Student: The target is the peptidyl-prolyl cis-trans isomerase FKBP62-like protein from Hydra vulgaris.

Target sequence: MAIELWKRTPTQRIADAYAKNEQAKEQYKNQDFKSAGEYYISSIRDVIPIVLQTSEYEEEVRKLKVTCYSNLAACQLKLKQYDRVIINCNKGLELDPNNVKCLYRRATAHLLCEDIDNAEKDVKKLILLEPNNIAFRQLLSSLKIKVSDKKKFDAKFMRMFMNTS

Starting minibinder: DDSDDEMSKPIMRIAKRFLKKAEKAASSGDSEKSARYTSDAKILLDALAEFSGSEEAIRLLRSLD

All structures and changes in binding here are predictions, not measurements.

The first design makes M7->D and P10->I in the binder. M7 rests on target Y18, N21, L64 and T67, and P10 on target E60, K63 and L64. Should we consider it a downgrade?

Tutor: No, it is predicted to be a lateral move, so the start remains our reference, the best design so far. I10 keeps proline's partners. D7 trades target L64 and T67 for a hydrogen bond to N21 and a salt bridge to K25, gains that repulsion from nearby E22 may offset.

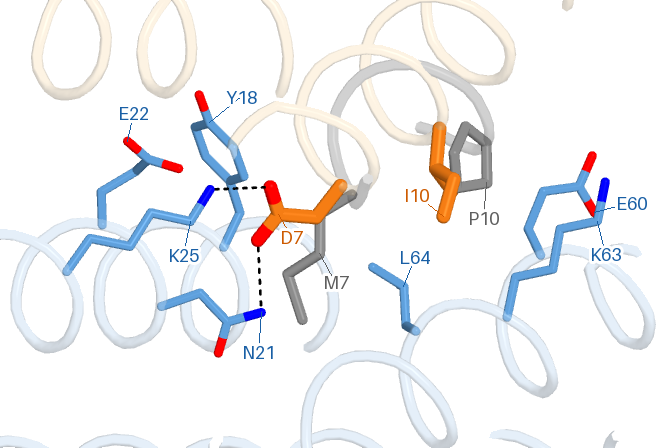
M7->D and P10->I, with old side chains gray, new ones orange, and target Y18, N21, E22, K25, E60, K63 and L64 blue. Dashes in these pictures mark polar contacts in a single prediction; the text follows the consensus of the predictions, so the two can differ.

Student: How does binding change with P10->A plus R17->H, which replaces an arginine salt-bridged to target E60?

Tutor: Predicted binding stays much as it is, and the reference stands. A10 reaches only target E60, while H17 hydrogen-bonds to target E56, perhaps making up for the lost contacts.

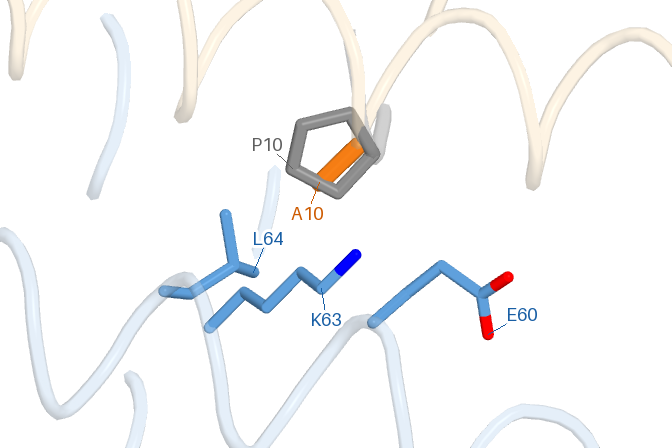
P10->A beside target E60, K63 and L64.

Student: Tell me if binding is compromised by P10->I with L48->M. L48 lies against target Y18.

Tutor: It isn't; modelled binding strengthens, and this becomes the reference. Both positions keep their partners, while binder S8 gains a hydrogen bond to target Y18, and binder L44 and S52 reach target A15 and E22, respectively. Some other contacts drop out. The helices may seat better, but neither mutation can be credited alone.

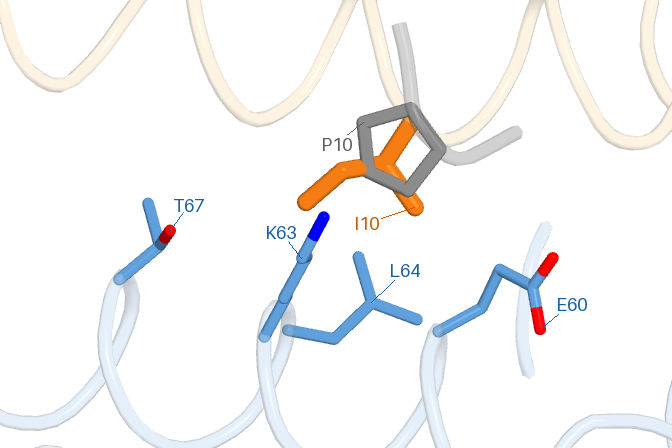
P10->I among target E60, K63, L64 and T67.

Student: Would R13->H with M48->I bind less well? R13 pairs with target E60 but sits near the like-charged K63, and M48 leans on target Y18.

Tutor: Yes, it is expected to bind less well. H13 swaps the salt bridge for a hydrogen bond, I48 only grazes target Y18, and binder S52 loses target Y18 and E22. Branched isoleucine may lack the reach of flexible methionine.

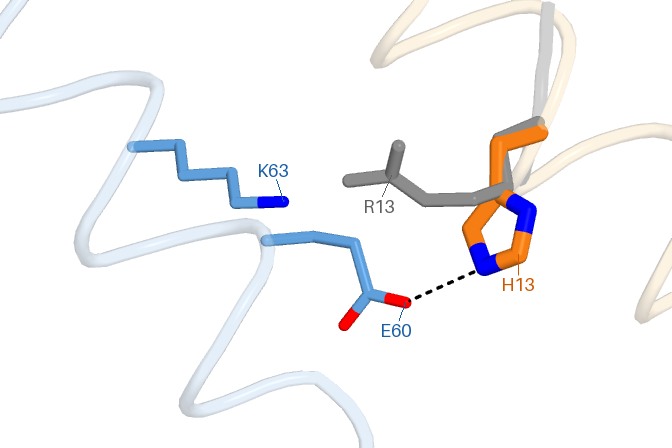
R13->H beside target E60 and K63.

Student: Are I10->T and I11->F likely to reinforce the interaction? I10 covers target E60, K63 and L64, and I11 meets target I14 and Y18.

Tutor: No, they are predicted to undermine it severely, and the binder cannot be placed reliably. Phenylalanine may be too bulky, or threonine too polar, but there are no dependable contacts to judge by.

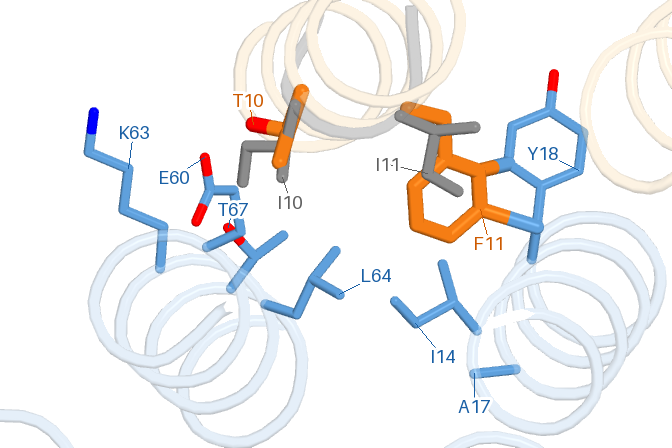
I10->T and I11->F with nearby target residues, including I14, Y18, E60 and L64.

Student: What is your verdict on M7->D with I11->V: help, hindrance or neither? M7 now touches target Y18, N21 and L64, and I11 target I14 and Y18.

Tutor: A predicted help, and both mutations carry forward. D7 again bonds with target N21 and K25, and V11 keeps isoleucine's partners. Binder S8 now also nestles against target Y18, so the smaller valine may let the helix settle closer, though its effect is not isolated.

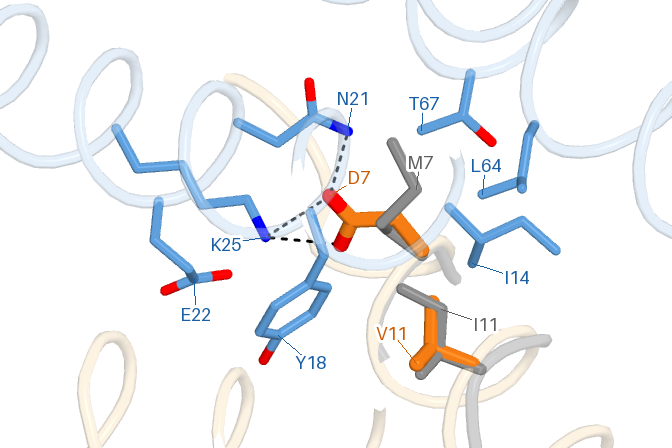
M7->D and I11->V with nearby target residues, including I14, Y18, N21 and K25.

Student: Next come F18->L and I43->D. Binder F18 contacts target Y57, and I43 contacts target T11. Is this a downgrade?

Tutor: No, a computed upgrade, and the new reference. L18 only brushes target T11 and Y57, while D43 stays against T11 and adds a hydrogen bond. A carboxylate suits threonine's hydroxyl, which may explain the gain, although leucine could contribute.

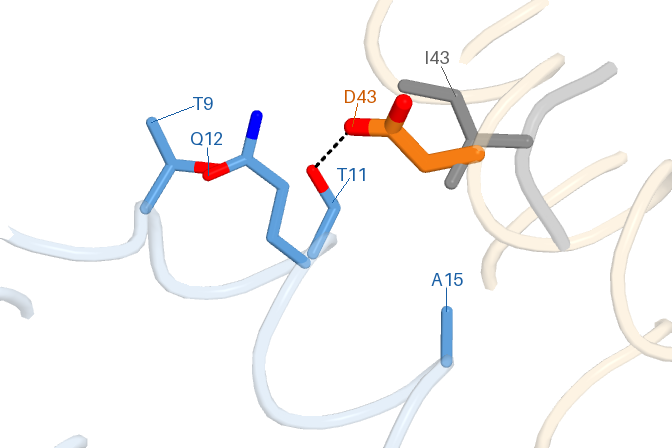
I43->D near target T9, T11, Q12 and A15.

Student: Briefly, what do E32->R and D43->I do? E32 has no lasting target contact, and D43 makes that hydrogen bond.

Tutor: They leave predicted binding about level, so neither is kept. R32 also finds no regular partner, and I43 rests on target Q12. The bond from position 43 to target T11 therefore seems dispensable, which cautions against crediting it for the previous gain.

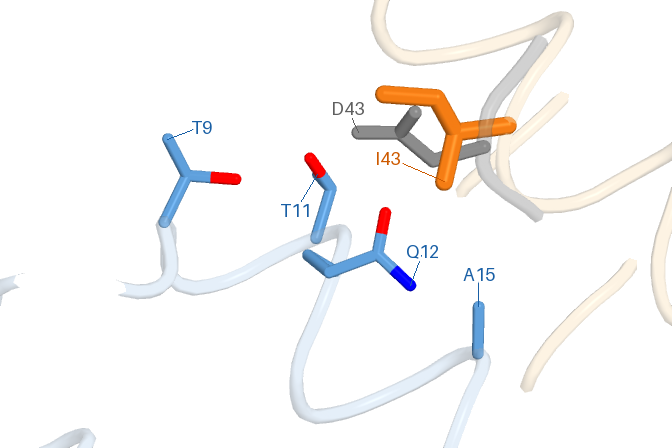
D43->I near target T9, T11, Q12 and A15.

Student: Do D4->T and L44->N compromise binding? D4 has a backbone hydrogen bond with target K25, and L44 sits on target T11, I14 and A15.

Tutor: Yes, predicted binding is badly compromised, with no trustworthy arrangement of the complex. A polar amide probably suits leucine's largely nonpolar patch poorly, though D4->T may share the blame.

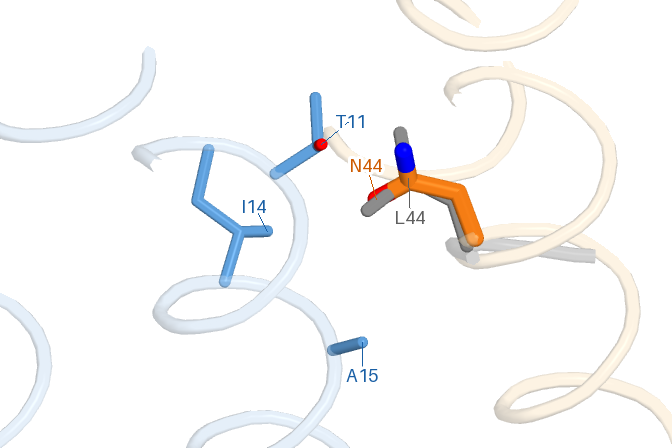
L44->N overlaid on the reference pose, with target T11, I14 and A15.

Student: Would K9->R with K21->R bind less well? K9 has no consistent partner, and K21 forms a salt bridge with target E56.

Tutor: No, about as well in the model, and the reference stays. R9 remains unengaged and R21 keeps the bridge, so either positive side chain seems to serve. Binder R17 also pairs with target E56, while binder D7 loses its bridge to target K25.

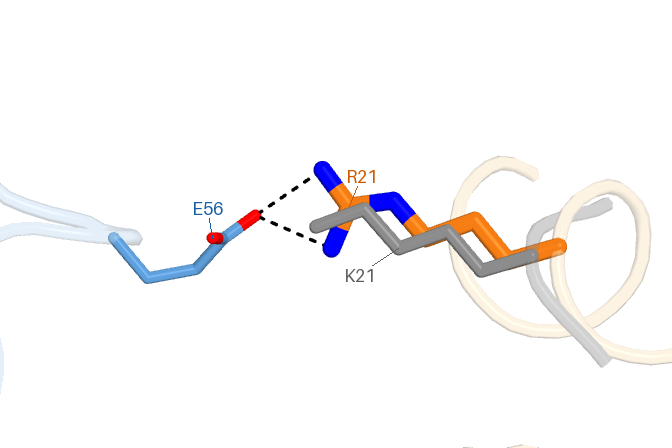
K21->R beside target E56.

Student: Might S3->N and I14->L reinforce the interaction? S3 touches target K101, and binder I14 lies on target Y57 and E60.

Tutor: No, it is predicted to be left much as it is, and neither is adopted. N3 lets go of the target, suggesting that contact matters little. L14 keeps the same partners, as one might expect of a similarly sized hydrophobic residue.

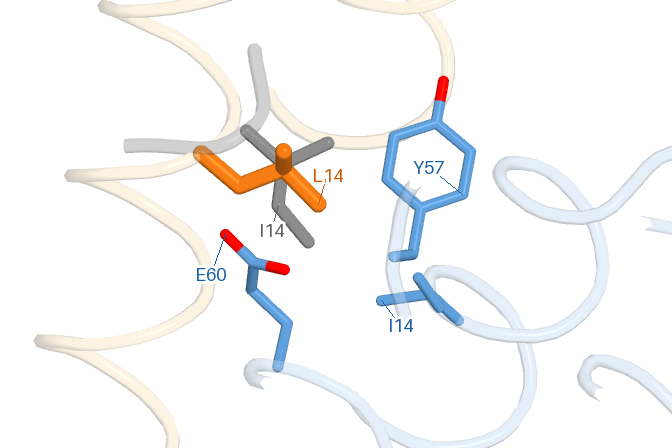
Binder I14->L with target I14, Y57 and E60.

Student: At those same positions, are S3->H and I14->P a help, a hindrance or neither?

Tutor: A large predicted hindrance. Neither new residue holds on to the target, the binder shifts, and its D40 loses a hydrogen bond to target T11. Proline lacks the backbone hydrogen that a helix relies on, so it probably distorts this stretch.

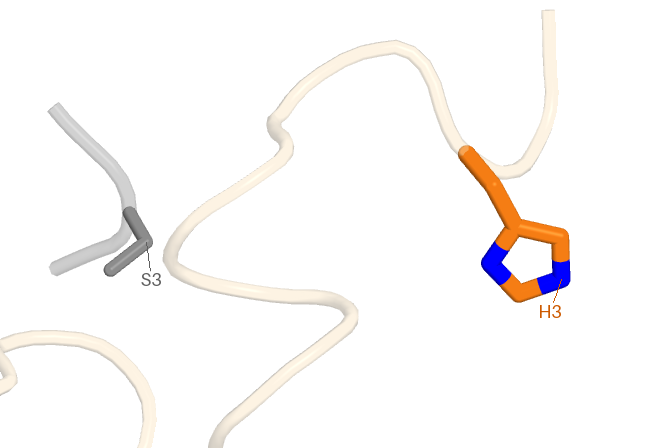
S3->H, with the reference binder overlaid on the new pose and no target residue close enough to draw.

Student: V11 and M48 both contact target Y18. Should V11->I with M48->Y count as a downgrade?

Tutor: Yes, a steep one by prediction. Both still touch Y18, but binder S52 loses its hold on that ring, and binder D7 its bridge to target K25. Earlier references accommodate I11, so crowding by the bulky tyrosine is the likelier cause.

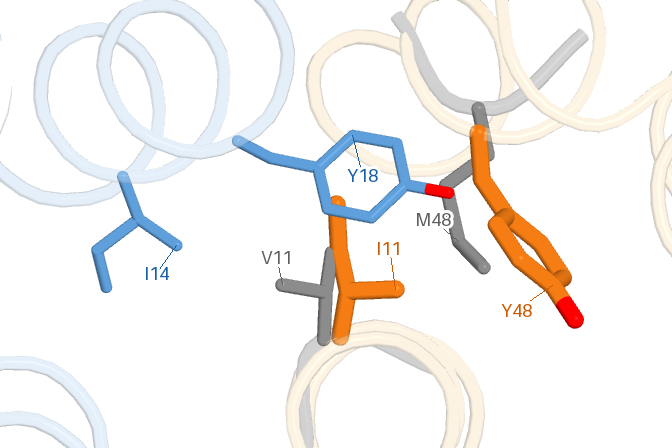
V11->I and M48->Y beside target I14 and Y18.

Student: How do D43->S and L44->D change binding? Both original residues touch target T11, and L44 also covers target I14 and A15.

Tutor: They sharply erode predicted binding, leaving the binder's placement uncertain. Position 43 has tolerated a swap, whereas both designs with a polar residue at 44 fare very poorly. Burying a charge in place of leucine is probably costly.

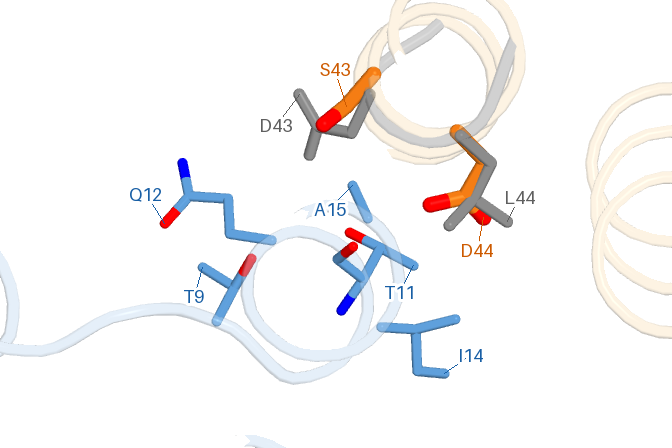
D43->S and L44->D overlaid on the reference pose, with target T9, T11, Q12, I14 and A15.

Student: Tell me whether D4->W with V11->A compromises binding. D4 lies against target K25, and V11 against target Y18.

Tutor: Yes, modelled binding suffers greatly. W4 keeps the backbone bond to target K25 and adds contact with target Y28, and A11 still reaches Y18, so the contacts don't explain the drop. Alanine may simply fill too little space.

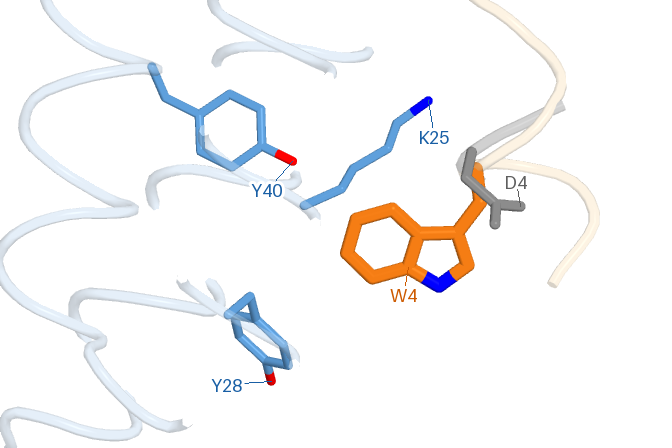
D4->W near target K25, Y28 and Y40.

Student: Would R13->K with I14->P bind less well? R13 sits near the like charge of target K63, and binder I14 on target Y57 and E60.

Tutor: Yes, far less well by prediction. The binder docks differently, with K13 on target W6 and P14 on target P49. Both designs containing P14 move out of place, which points to a disturbed helix.

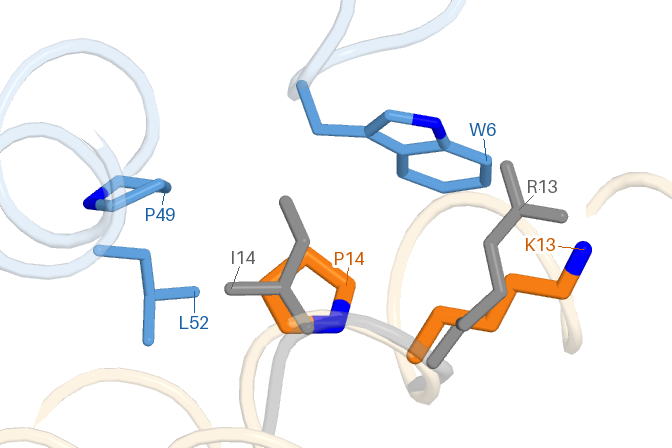
R13->K and I14->P, with the reference binder overlaid on the new pose near target W6, P49 and L52.

Student: Which design is best overall?

Tutor: The one carrying M7->D, P10->I, I11->V, F18->L, I43->D and L48->M. It is predicted to bind far better than the start, with a confidently modelled interface.

Final sequence: DDSDDEDSKIVMRIAKRLLKKAEKAASSGDSEKSARYTSDAKDLLDAMAEFSGSEEAIRLLRSLD

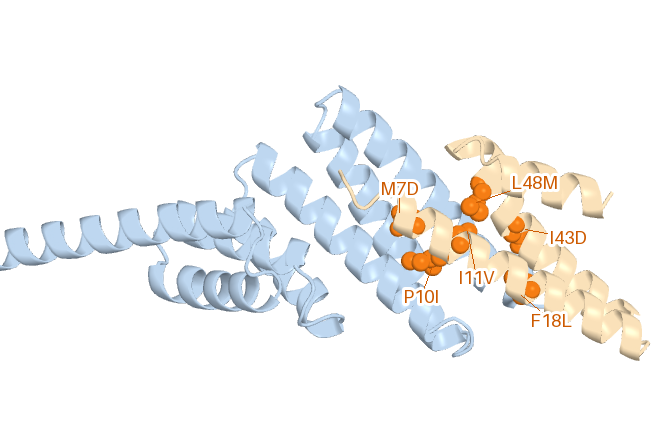
The final complex, with the target pale blue, the binder pale orange and side chains that differ from the start as orange spheres.

Student: So what does this target want from a binder?

Tutor: The predictions favor a closely fitted hydrophobic face across two helices, though paired mutations make each position's role an inference. The first helix offers I10 to target E60, K63 and L64, V11 to target Y18, and isoleucine or leucine at 14 to target Y57 and E60. The second sets L44 on target T11, I14 and A15, and flexible M48 on target Y18.

Around that face, they favor matched polar partners: binder S8 and S52 for target Y18, D7 for target N21 and K25, D40 for target T11, and R17 and a positive residue at 21 for target E60 and E56. Binder positions 3, 9, 17, 32 and 43 appear to allow some variation. The predictions argue against proline at 14, polar residues at 44, very large or very small side chains at 11, and isoleucine or tyrosine at 48.